Designing a minibinder against a bacterial S23 ribosomal protein

The target is the bacterial S23 ribosomal protein, with this sequence: MVKELVRKHQDLEIYKMAFDMAMQIFELSKKFPVEERYSLTDQIRRSDAPNVANASLSRSVCANLAEAWRKRRYEAAFVAKLNDCESEAAETQTWIEFSVKCGYLDVEIGRELYGTYNQILSGLVNMINHSESWLMKH

The starting minibinder is: MSKEVLKEIRELMEEMAKIIKRAIKRVPGKLDPKSVRRMAKFVARMAFLYIRKQHPDVDEEELKKVINKLYEEMLDDLLDFVKKR

Here is the predicted structure of the unmutated complex.
């Protein structure tokens, strides 16, 4: 996408992909086993349950990309938030792999989701490599 | 619980740890320890639910103790793996 045609983070192709993925993961996680009443341990809480944590994670990719967009006045801050997006996209891919392995997610659906996050990761790497061209003046 | 179920739990968590290690390798030098902790927690939670479904006769409190012990061992290994990257 030509950078001059991108005026807000919603115009980014990787944002559109990440948003789509977050919506799909939200619907898919409704089918996951629910452990709503009890924490597993002091460190593993109800909020770490697959039906909640995975949906939160995929939305966090979107939120961090939007935040990165707003930090374009400072290259270090911009790149740091893009790195957060990379980590969370890769983390979402591990969730997809766990879900397929445990039989909670169809293998073909898992492959499609995983592949889309590869495209998001490639787009993030490209933005980081060309970070100076995305910057705004102070 | 039986030795066979214990072996199944260990093997499942080891396989999931390998998935996490691949993710660590893909995001060189940038993977926050918080992300590693979250992934390890996912493994523990998913393993618990999976084993409970596959072996409903296993005592839940015993299962929690086994998975928590394996979780702590796995987390230490993963955090060490991240540092050596």
């Amino acid at each position: 996408m030509v950078k001059e045609l991108v005026r807000k983070h919603q115009d980014l192709e990787i944002y559109k992909m990440a948003f789509d993925m977050a919506m799909q993961i939200f619907e898919l996680s409704k089918k996951f086993p629910v452990e709503e009443r009890y924490s597993l341990t002091d460190q593993i809480r109800r909020s770490d349950a697959p039906n909640v944590a995975n949906a939160s994670l995929s939305r966090s990719v979107c939120a961090n990309l939007a935040e990165a967009w707003r930090k374009r006045r400072y290259e270090a801050a911009f790149v740091a938030k893009l790195n957060d997006c990379e980590s969370e996209a890769a983390e979402t891919q591990t969730w997809i792999e766990f879900s397929v392995k445990c039989g909670y997610l169809d293998v073909e659906i898992g492959r499609e989701l995983y592949g889309t996050y590869n495209q998001i990761l490639s787009g993030l790497v490209n933005m980081i490599n060309h970070s100076e061209s995305w910057l705004m003046k102070h | 619980m039986s030795k066979e179920v214990l072996k199944e739990i260990r093997e499942l968590m080891e396989e999931m740890a390998k998935i996490i290690k691949r993710a660590i390798k893909r995001v060189p030098g940038k993977l926050d320890p918080k992300s590693v902790r979250r992934m390890a927690k996912f493994v523990a939670r998913m393993a618990f639910l999976y084993i409970r479904k596959q072996h409903p006769d296993v005592d839940e409190e015993e299962l929690k103790k086994v998975i928590n012990k394996l979780y702590e061992e796995m987390l230490d290994d993963l955090l060490d793996f991240v540092k050596k990257r």

All structures and changes in binding described here are computed predictions, not measurements.

Should Ala23Gln + Tyr50Arg be made in the starting binder, recognition of the target is predicted to improve. Ala23, in the binder's first helix, only grazes target Ala90 and Thr94. Glutamine reaches farther, hydrogen bonding to the backbone of Ala90 and to Gln93 and Tyr114. In the second helix, Arg50 largely gives up the tyrosine's packing on target Cys102. The new hydrogen bonds are the likelier benefit, though neither mutation is tested alone. This variant becomes the template, the design on which further mutations are made.

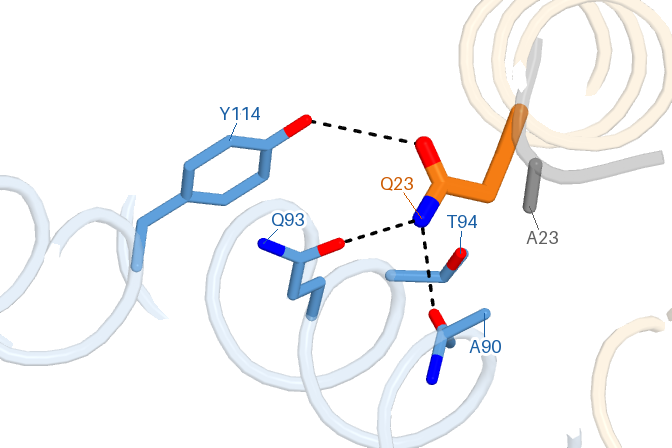
Ala23Gln beside target Ala90, Gln93, Thr94 and Tyr114, with the old side chain gray, the new one orange and target residues blue. Throughout, dashed lines are the polar contacts of just the one model drawn; the description keeps to bonds found in a majority of the models.

The Ile19Asp + Arg52Gln variant looks, in the model, like a far worse binder than the template. Ile19, in the first helix, rests on target Glu97 and Phe98. Aspartate gains a salt bridge to target Lys101, but brings negative charge close to Glu97 and to a nonpolar ring, which probably costs more than the bridge repays. Gln52 loses only a faint contact with target Glu35.

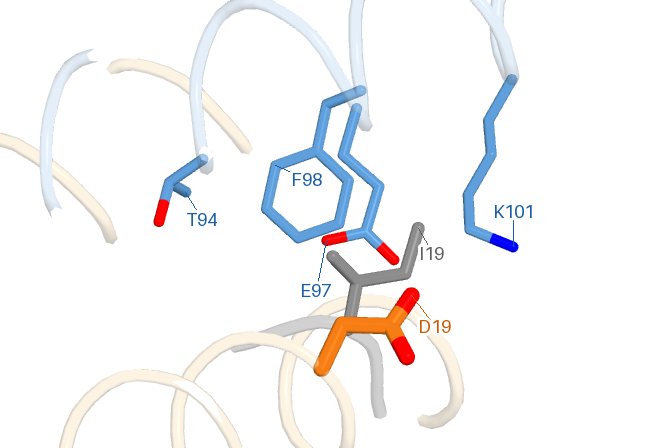
Ile19Asp among target Thr94, Glu97, Phe98 and Lys101.

Next is Met46Phe, and the predicted verdict is a gain. The methionine, in the second helix, touches target Pro50, Phe98, Cys102 and Tyr104, whereas phenylalanine packs only on Cys102. The contacts alone do not explain the improvement, although a rigid ring may settle on this nonpolar patch at less cost than a flexible chain. Phe46 joins the template.

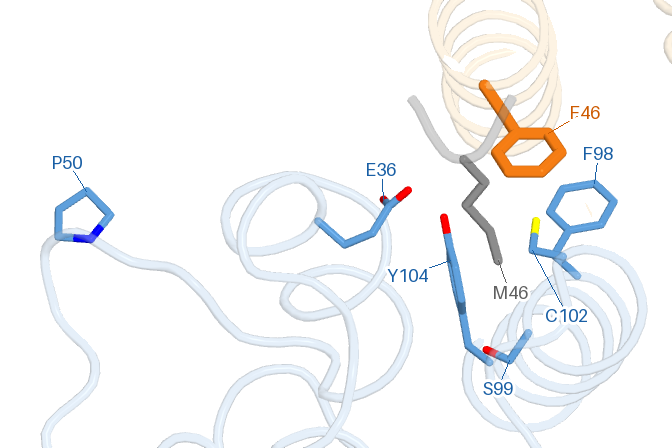
Met46Phe with target Glu36, Pro50, Phe98, Ser99, Cys102 and Tyr104.

With Met39His + Arg50Trp, the binder is predicted to hold the target much less tightly. Met39, in the second helix, lies across target Glu91, Thr94, Trp95 and Phe98. Histidine hydrogen bonds to Thr94 but loses both aromatic partners, and the binder shifts. Trp50 adds packing on target Cys102, so the lost hydrophobic contact at position 39 is the more obvious suspect.

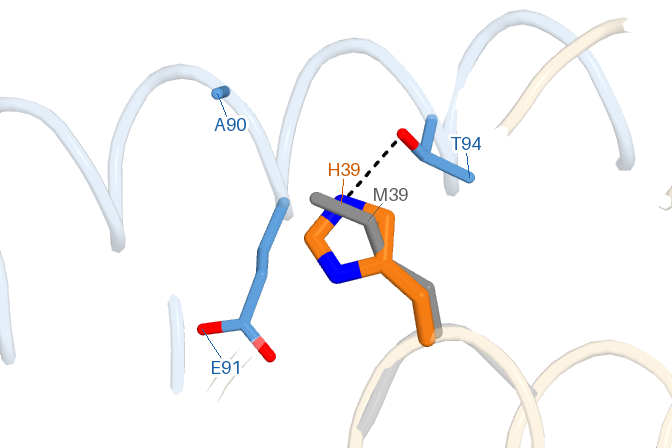
Met39His near target Ala90, Glu91 and Thr94, with the old binder laid onto the new pose.

Introduced into the template, Met39Tyr + Phe46Met produces a large predicted loss in binding. Tyrosine keeps only target Trp95 among the methionine's partners, perhaps because a broad ring cannot follow the same surface. The binder moves, and its Gln23 loses the hydrogen bonds to target Gln93 and Tyr114. Met46 touches target Phe98 and Cys102, but reverses an earlier gain, so both mutations may contribute.

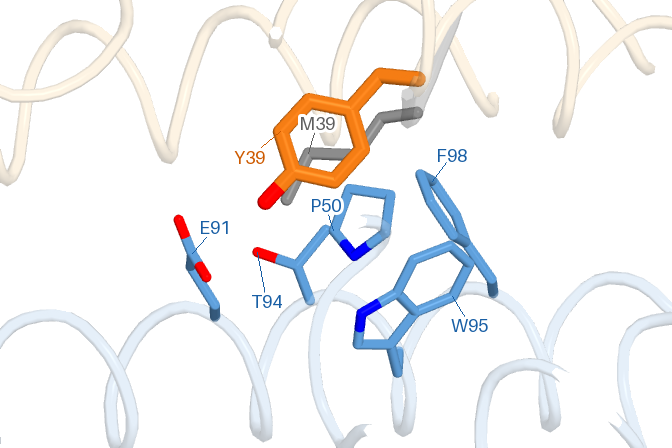
Met39Tyr with target Pro50, Glu91, Thr94, Trp95 and Phe98.

Should Arg45Lys + Phe46Val + Arg50Glu be made, recognition is expected to deteriorate sharply. Arg45, in the second helix, forms a salt bridge with target Glu36 and hydrogen bonds to Ser39 and the backbone of Glu35. In a shifted pose, lysine instead reaches the backbone of target Glu36 and leans on Ile44. Val46 still touches target Cys102, with a much smaller side chain, and Glu50 finds no lasting partner. The three effects cannot be separated.

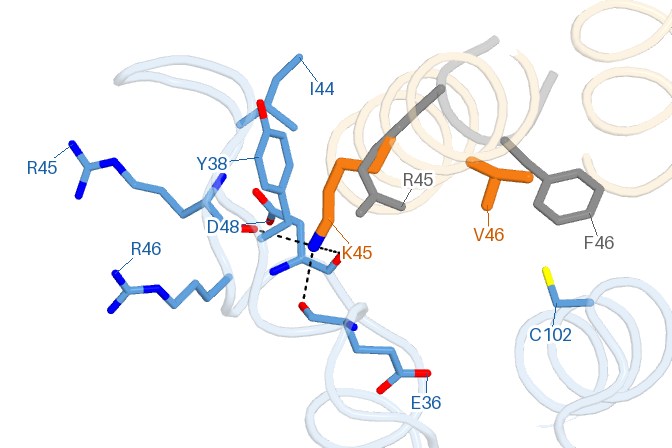
Arg45Lys and Phe46Val with target Glu36, Tyr38, Ile44, Arg45, Arg46, Asp48 and Cys102.

The Val43Met variant looks, by prediction, neither better nor worse than the template. Both side chains pack from the second helix onto target Phe98, suggesting room for either nonpolar shape. The binder shifts, gaining some contacts while its Arg26 lets go of target Tyr114. The template keeps valine.

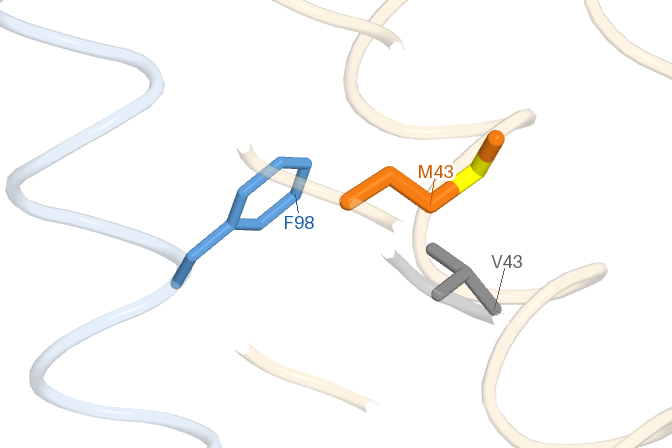
Val43Met against target Phe98.

For Lys53Glu, the computed verdict is a large loss. Neither residue, in the second helix, makes a lasting contact with the target. Binder Arg26 again leaves target Tyr114, but that also happened without penalty in the previous variant, so the contacts offer no clear explanation. The charge reversal might disturb the binder's own helix or its attraction to acidic parts of the target.

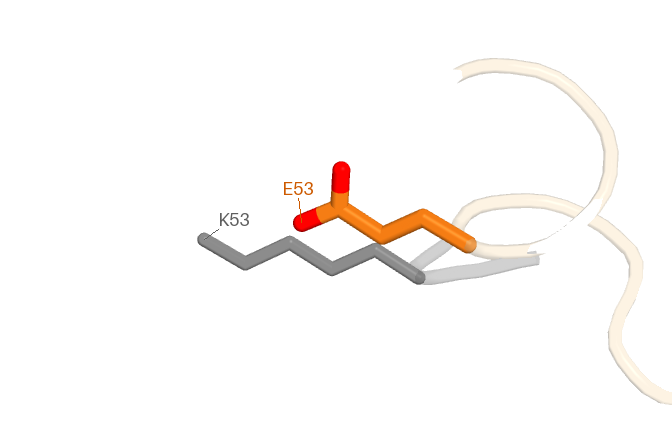
Lys53Glu, with no target residue close enough to be drawn.

With Ile19Val + Phe42Ile, the modelled binder appears to bind less tightly. Phe42, in the second helix, packs against target Leu40, Trp95, Phe98 and Cys102. Isoleucine leaves all of these for target Ala53 as the binder repositions. Val19 keeps target Glu97 and Phe98 but trades Lys101 for Thr94, and binder Glu15 loses its salt bridge to Lys101. Either mutation could be responsible.

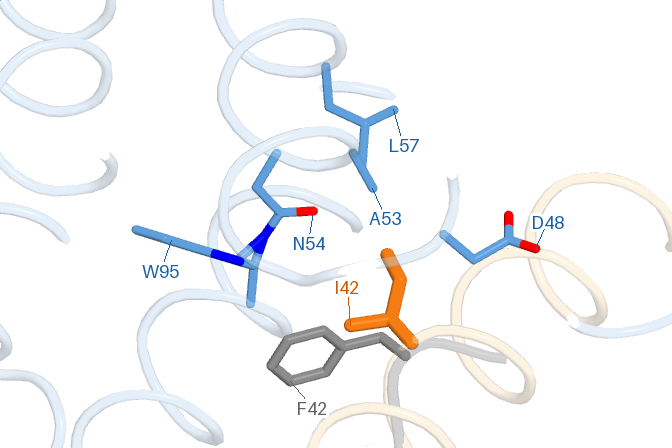
Phe42Ile with target Asp48, Ala53, Asn54, Leu57 and Trp95, the old binder laid onto the new pose.

Introduced together, Phe46Leu + Arg50Leu produce a predicted loss in binding. Leu46 touches target Pro50, Phe98, Cys102 and Tyr104, just as methionine did, and Leu50 packs on Cys102. However, the pose changes and binder Lys30 loses its salt bridge to target Glu86. Touching more residues locally need not improve the interface as a whole.

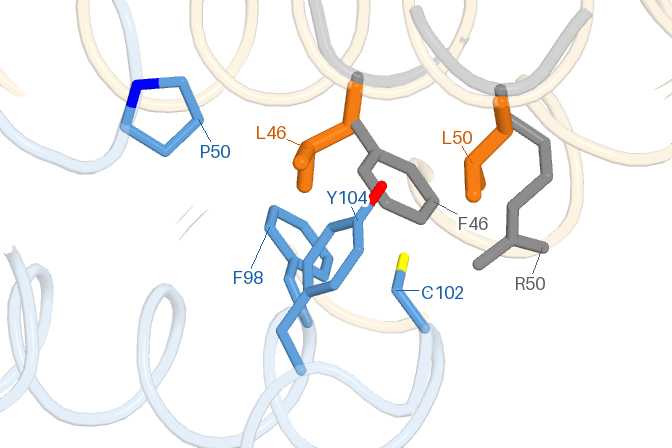
Phe46Leu and Arg50Leu with target Pro50, Phe98, Cys102 and Tyr104, the old binder laid onto the new pose.

Should Ile20Val + Lys30Asn be made, recognition is predicted to deteriorate. Lys30, in the loop after the first helix, hydrogen bonds to target Asn83 and pairs with Glu86. The shorter, neutral asparagine loses both and contacts only target Ser87, keeping the backbone hydrogen bond there. Val20 still packs on target Phe98, so the missing charge pair is the likelier cause.

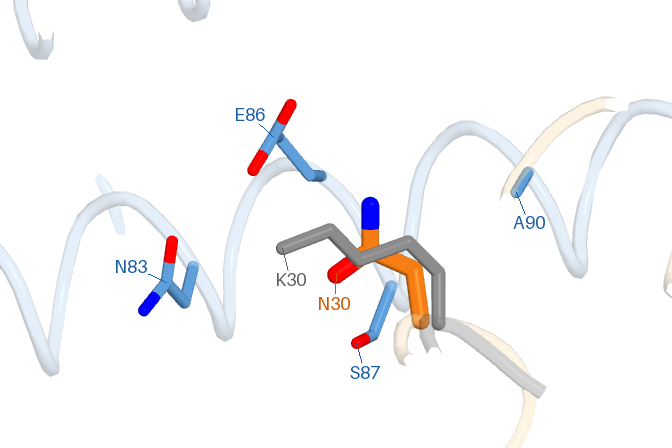
Lys30Asn beside target Asn83, Glu86, Ser87 and Ala90.

The Glu15Asp + Val43Met + Arg45Lys variant is predicted to bind about as well as the template, and is not carried forward. Asp15, in the first helix, preserves the salt bridge to target Lys101, and Met43 stays on Phe98. Lys45 exchanges the arginine's polar contacts for packing on target Leu40 in a shifted pose. Those polar contacts therefore seem dispensable, at least in this combination.

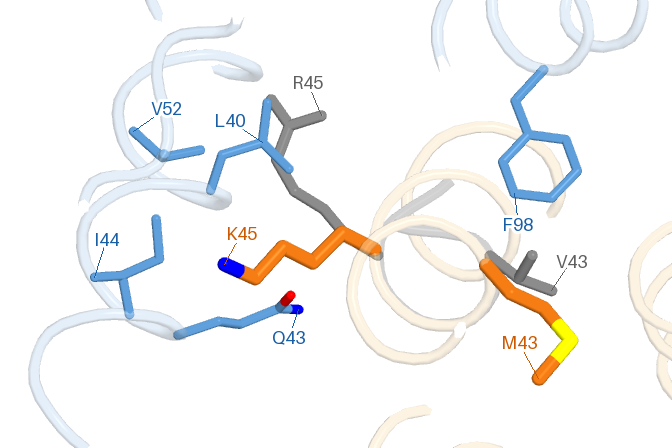
Arg45Lys and Val43Met with target Leu40, Gln43, Ile44, Val52 and Phe98, the old binder laid onto the new pose.

For Leu12Lys + Ile19Val + Arg26Leu, the predicted verdict is a loss. All three lie in the first helix. Arg26 hydrogen bonds to target Gln93, Tyr114 and Asn118, which a leucine side chain cannot do. Neither Val19 nor Lys12 maintains contact with target Lys101, and the binder shifts. The lost hydrogen bonds plausibly matter, though Val19 has also appeared in another weakened variant.

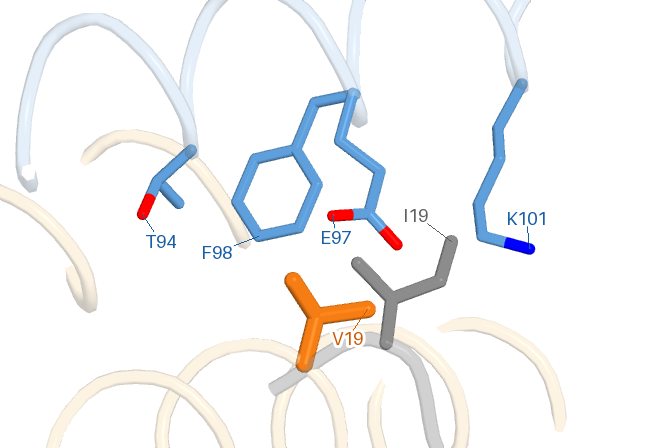
Ile19Val with target Thr94, Glu97, Phe98 and Lys101.

With Gly29Lys + Ser35Thr + Phe42Val, the binder is predicted to hold the target more tightly. Valine gives up target Cys102 but retains Leu40, Trp95 and Phe98, which isoleucine did not. Thr35, in the second helix, packs on target Glu91 where serine made a hydrogen bond, and Lys29, in the loop, has no steady partner. Binder Arg38 gains a hydrogen bond to target Gln43, and binder Leu49 now packs on target Glu35. A smaller residue at 42 may let the helix seat better, but the credit belongs to the set, and all three enter the template.

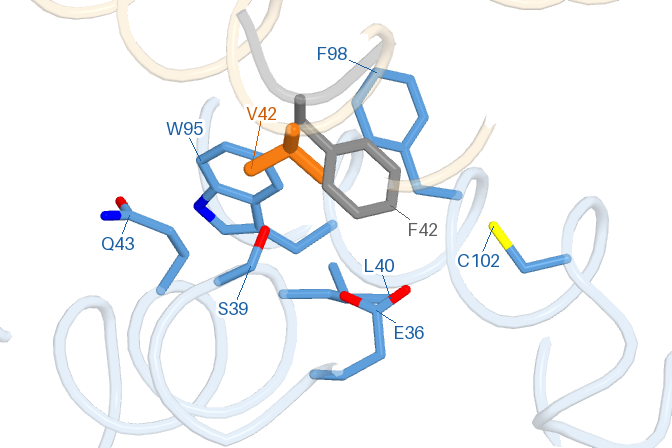
Phe42Val among target Glu36, Ser39, Leu40, Gln43, Trp95, Phe98 and Cys102.

Introduced into this new template, Glu15Asp + Val42Met produces a computed loss in binding. Methionine keeps the valine's partners and adds target Ser39 and Gln43, possibly crowding that polar edge. Asp15 keeps its salt bridge to target Lys101 but no longer packs on it. Since Asp15 was tolerated in an earlier combination, suspicion leans toward Met42.

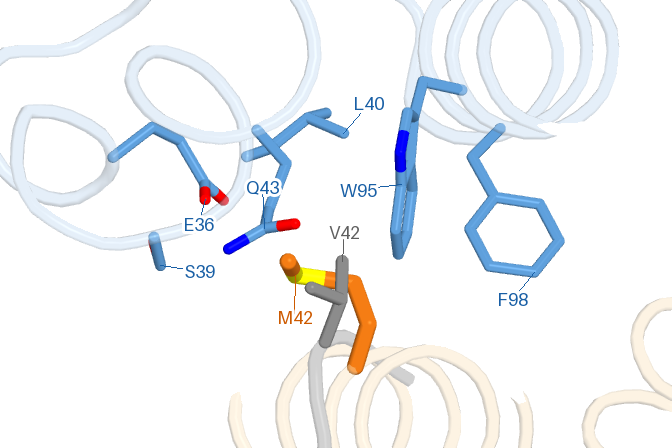
Val42Met with target Glu36, Ser39, Leu40, Gln43, Trp95 and Phe98.

Should Leu31Tyr + Met39Leu + Phe46Ile be made, predicted recognition will deteriorate greatly. In the loop, Leu31 packs on target Ala90 and Glu91, while tyrosine instead hydrogen bonds to Thr94 and the backbone of Ala90. Leu39 keeps the aromatic partners but loses target Glu91, and Ile46 swaps target Tyr104, which Phe46 now reaches, for Phe98. The changes look modest for so large a loss, though branched side chains may fit less closely at 39 and 46.

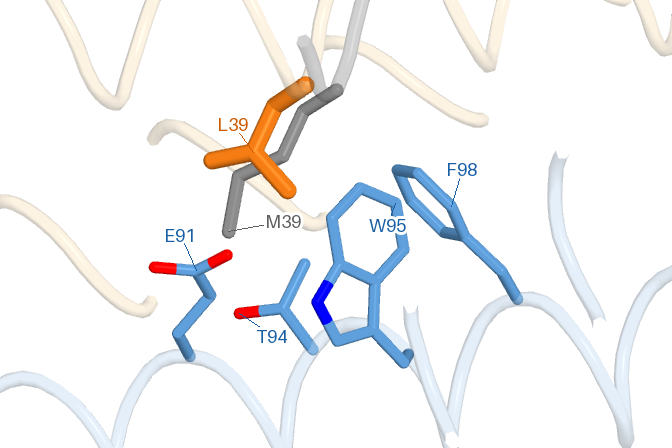
Met39Leu against target Glu91, Thr94, Trp95 and Phe98.

The Met39Leu + Val42Glu variant looks, in the model, like a far worse binder than the template. As the pose shifts, Leu39 loses target Trp95 and Phe98, and Glu42 loses Leu40 and Trp95, keeping only Phe98. A carboxylate is costly to bury against aromatic rings and may push the helix off this patch, although Leu39 could share the blame.

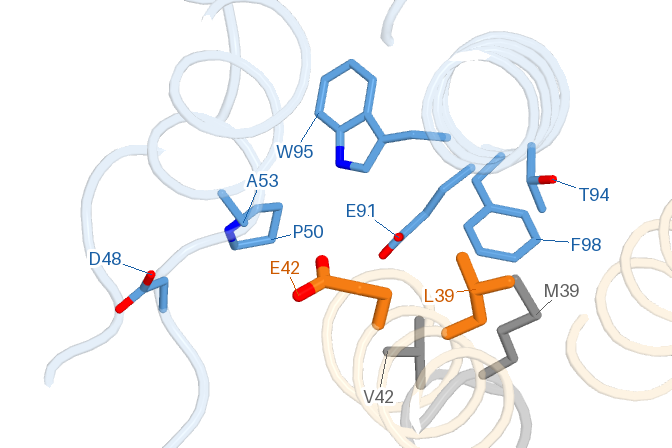
Met39Leu and Val42Glu with target Asp48, Pro50, Ala53, Glu91, Thr94, Trp95 and Phe98.

For Val27Phe + Leu49Phe, the predicted verdict is neutral. Phe27, in the loop, keeps target Ala90 and adds Leu121, while Phe49, in the second helix, keeps target Glu35 and adds Pro33. These peripheral sites seem to accept larger side chains without rewarding them, and the template stands.

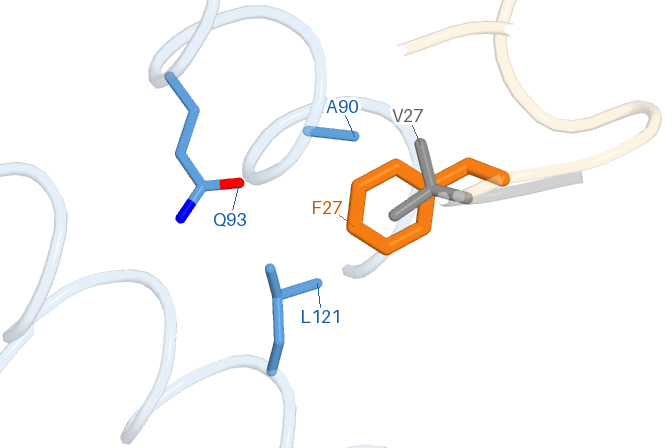
Val27Phe beside target Ala90, Gln93 and Leu121.

The best design overall carries Ala23Gln + Gly29Lys + Ser35Thr + Phe42Val + Met46Phe + Tyr50Arg. It has a confidently modelled interface and is predicted to bind far better than the start. Its sequence is: MSKEVLKEIRELMEEMAKIIKRQIKRVPKKLDPKTVRRMAKVVARFAFLRIRKQHPDVDEEELKKVINKLYEEMLDDLLDFVKKR

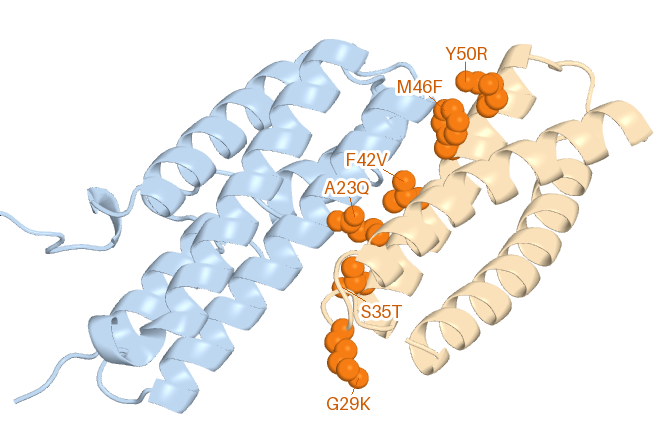
The final complex, with the target pale blue, the binder pale orange and side chains that differ from the start as orange spheres.

The predictions favor a nonpolar center built around target Trp95 and Phe98, covered by binder Met16, Ile19, Ile20, Met39, Val42 and Val43. Shape appears to matter as much as hydrophobicity. Every variant replacing the flexible Met39 fares much worse, though each carries other mutations too. The best design has a compact valine at 42, position 43 accepts valine or methionine, and phenylalanine is preferred at 46, beside target Cys102 and Tyr104.

Around that center, the predictions favor long polar side chains. Binder Gln23 and Arg26 hydrogen bond to target Gln93 and Tyr114, with Arg26 also reaching Asn118. Binder Glu15, Arg22, Lys30 and Arg38 pair with target Lys101, Glu97, Glu86 and Glu91, respectively. The models argue against acidic residues at binder positions 19, 42 and 53, against removing the polar reach of 26 or 30, and against adding bulk merely to touch more of the target.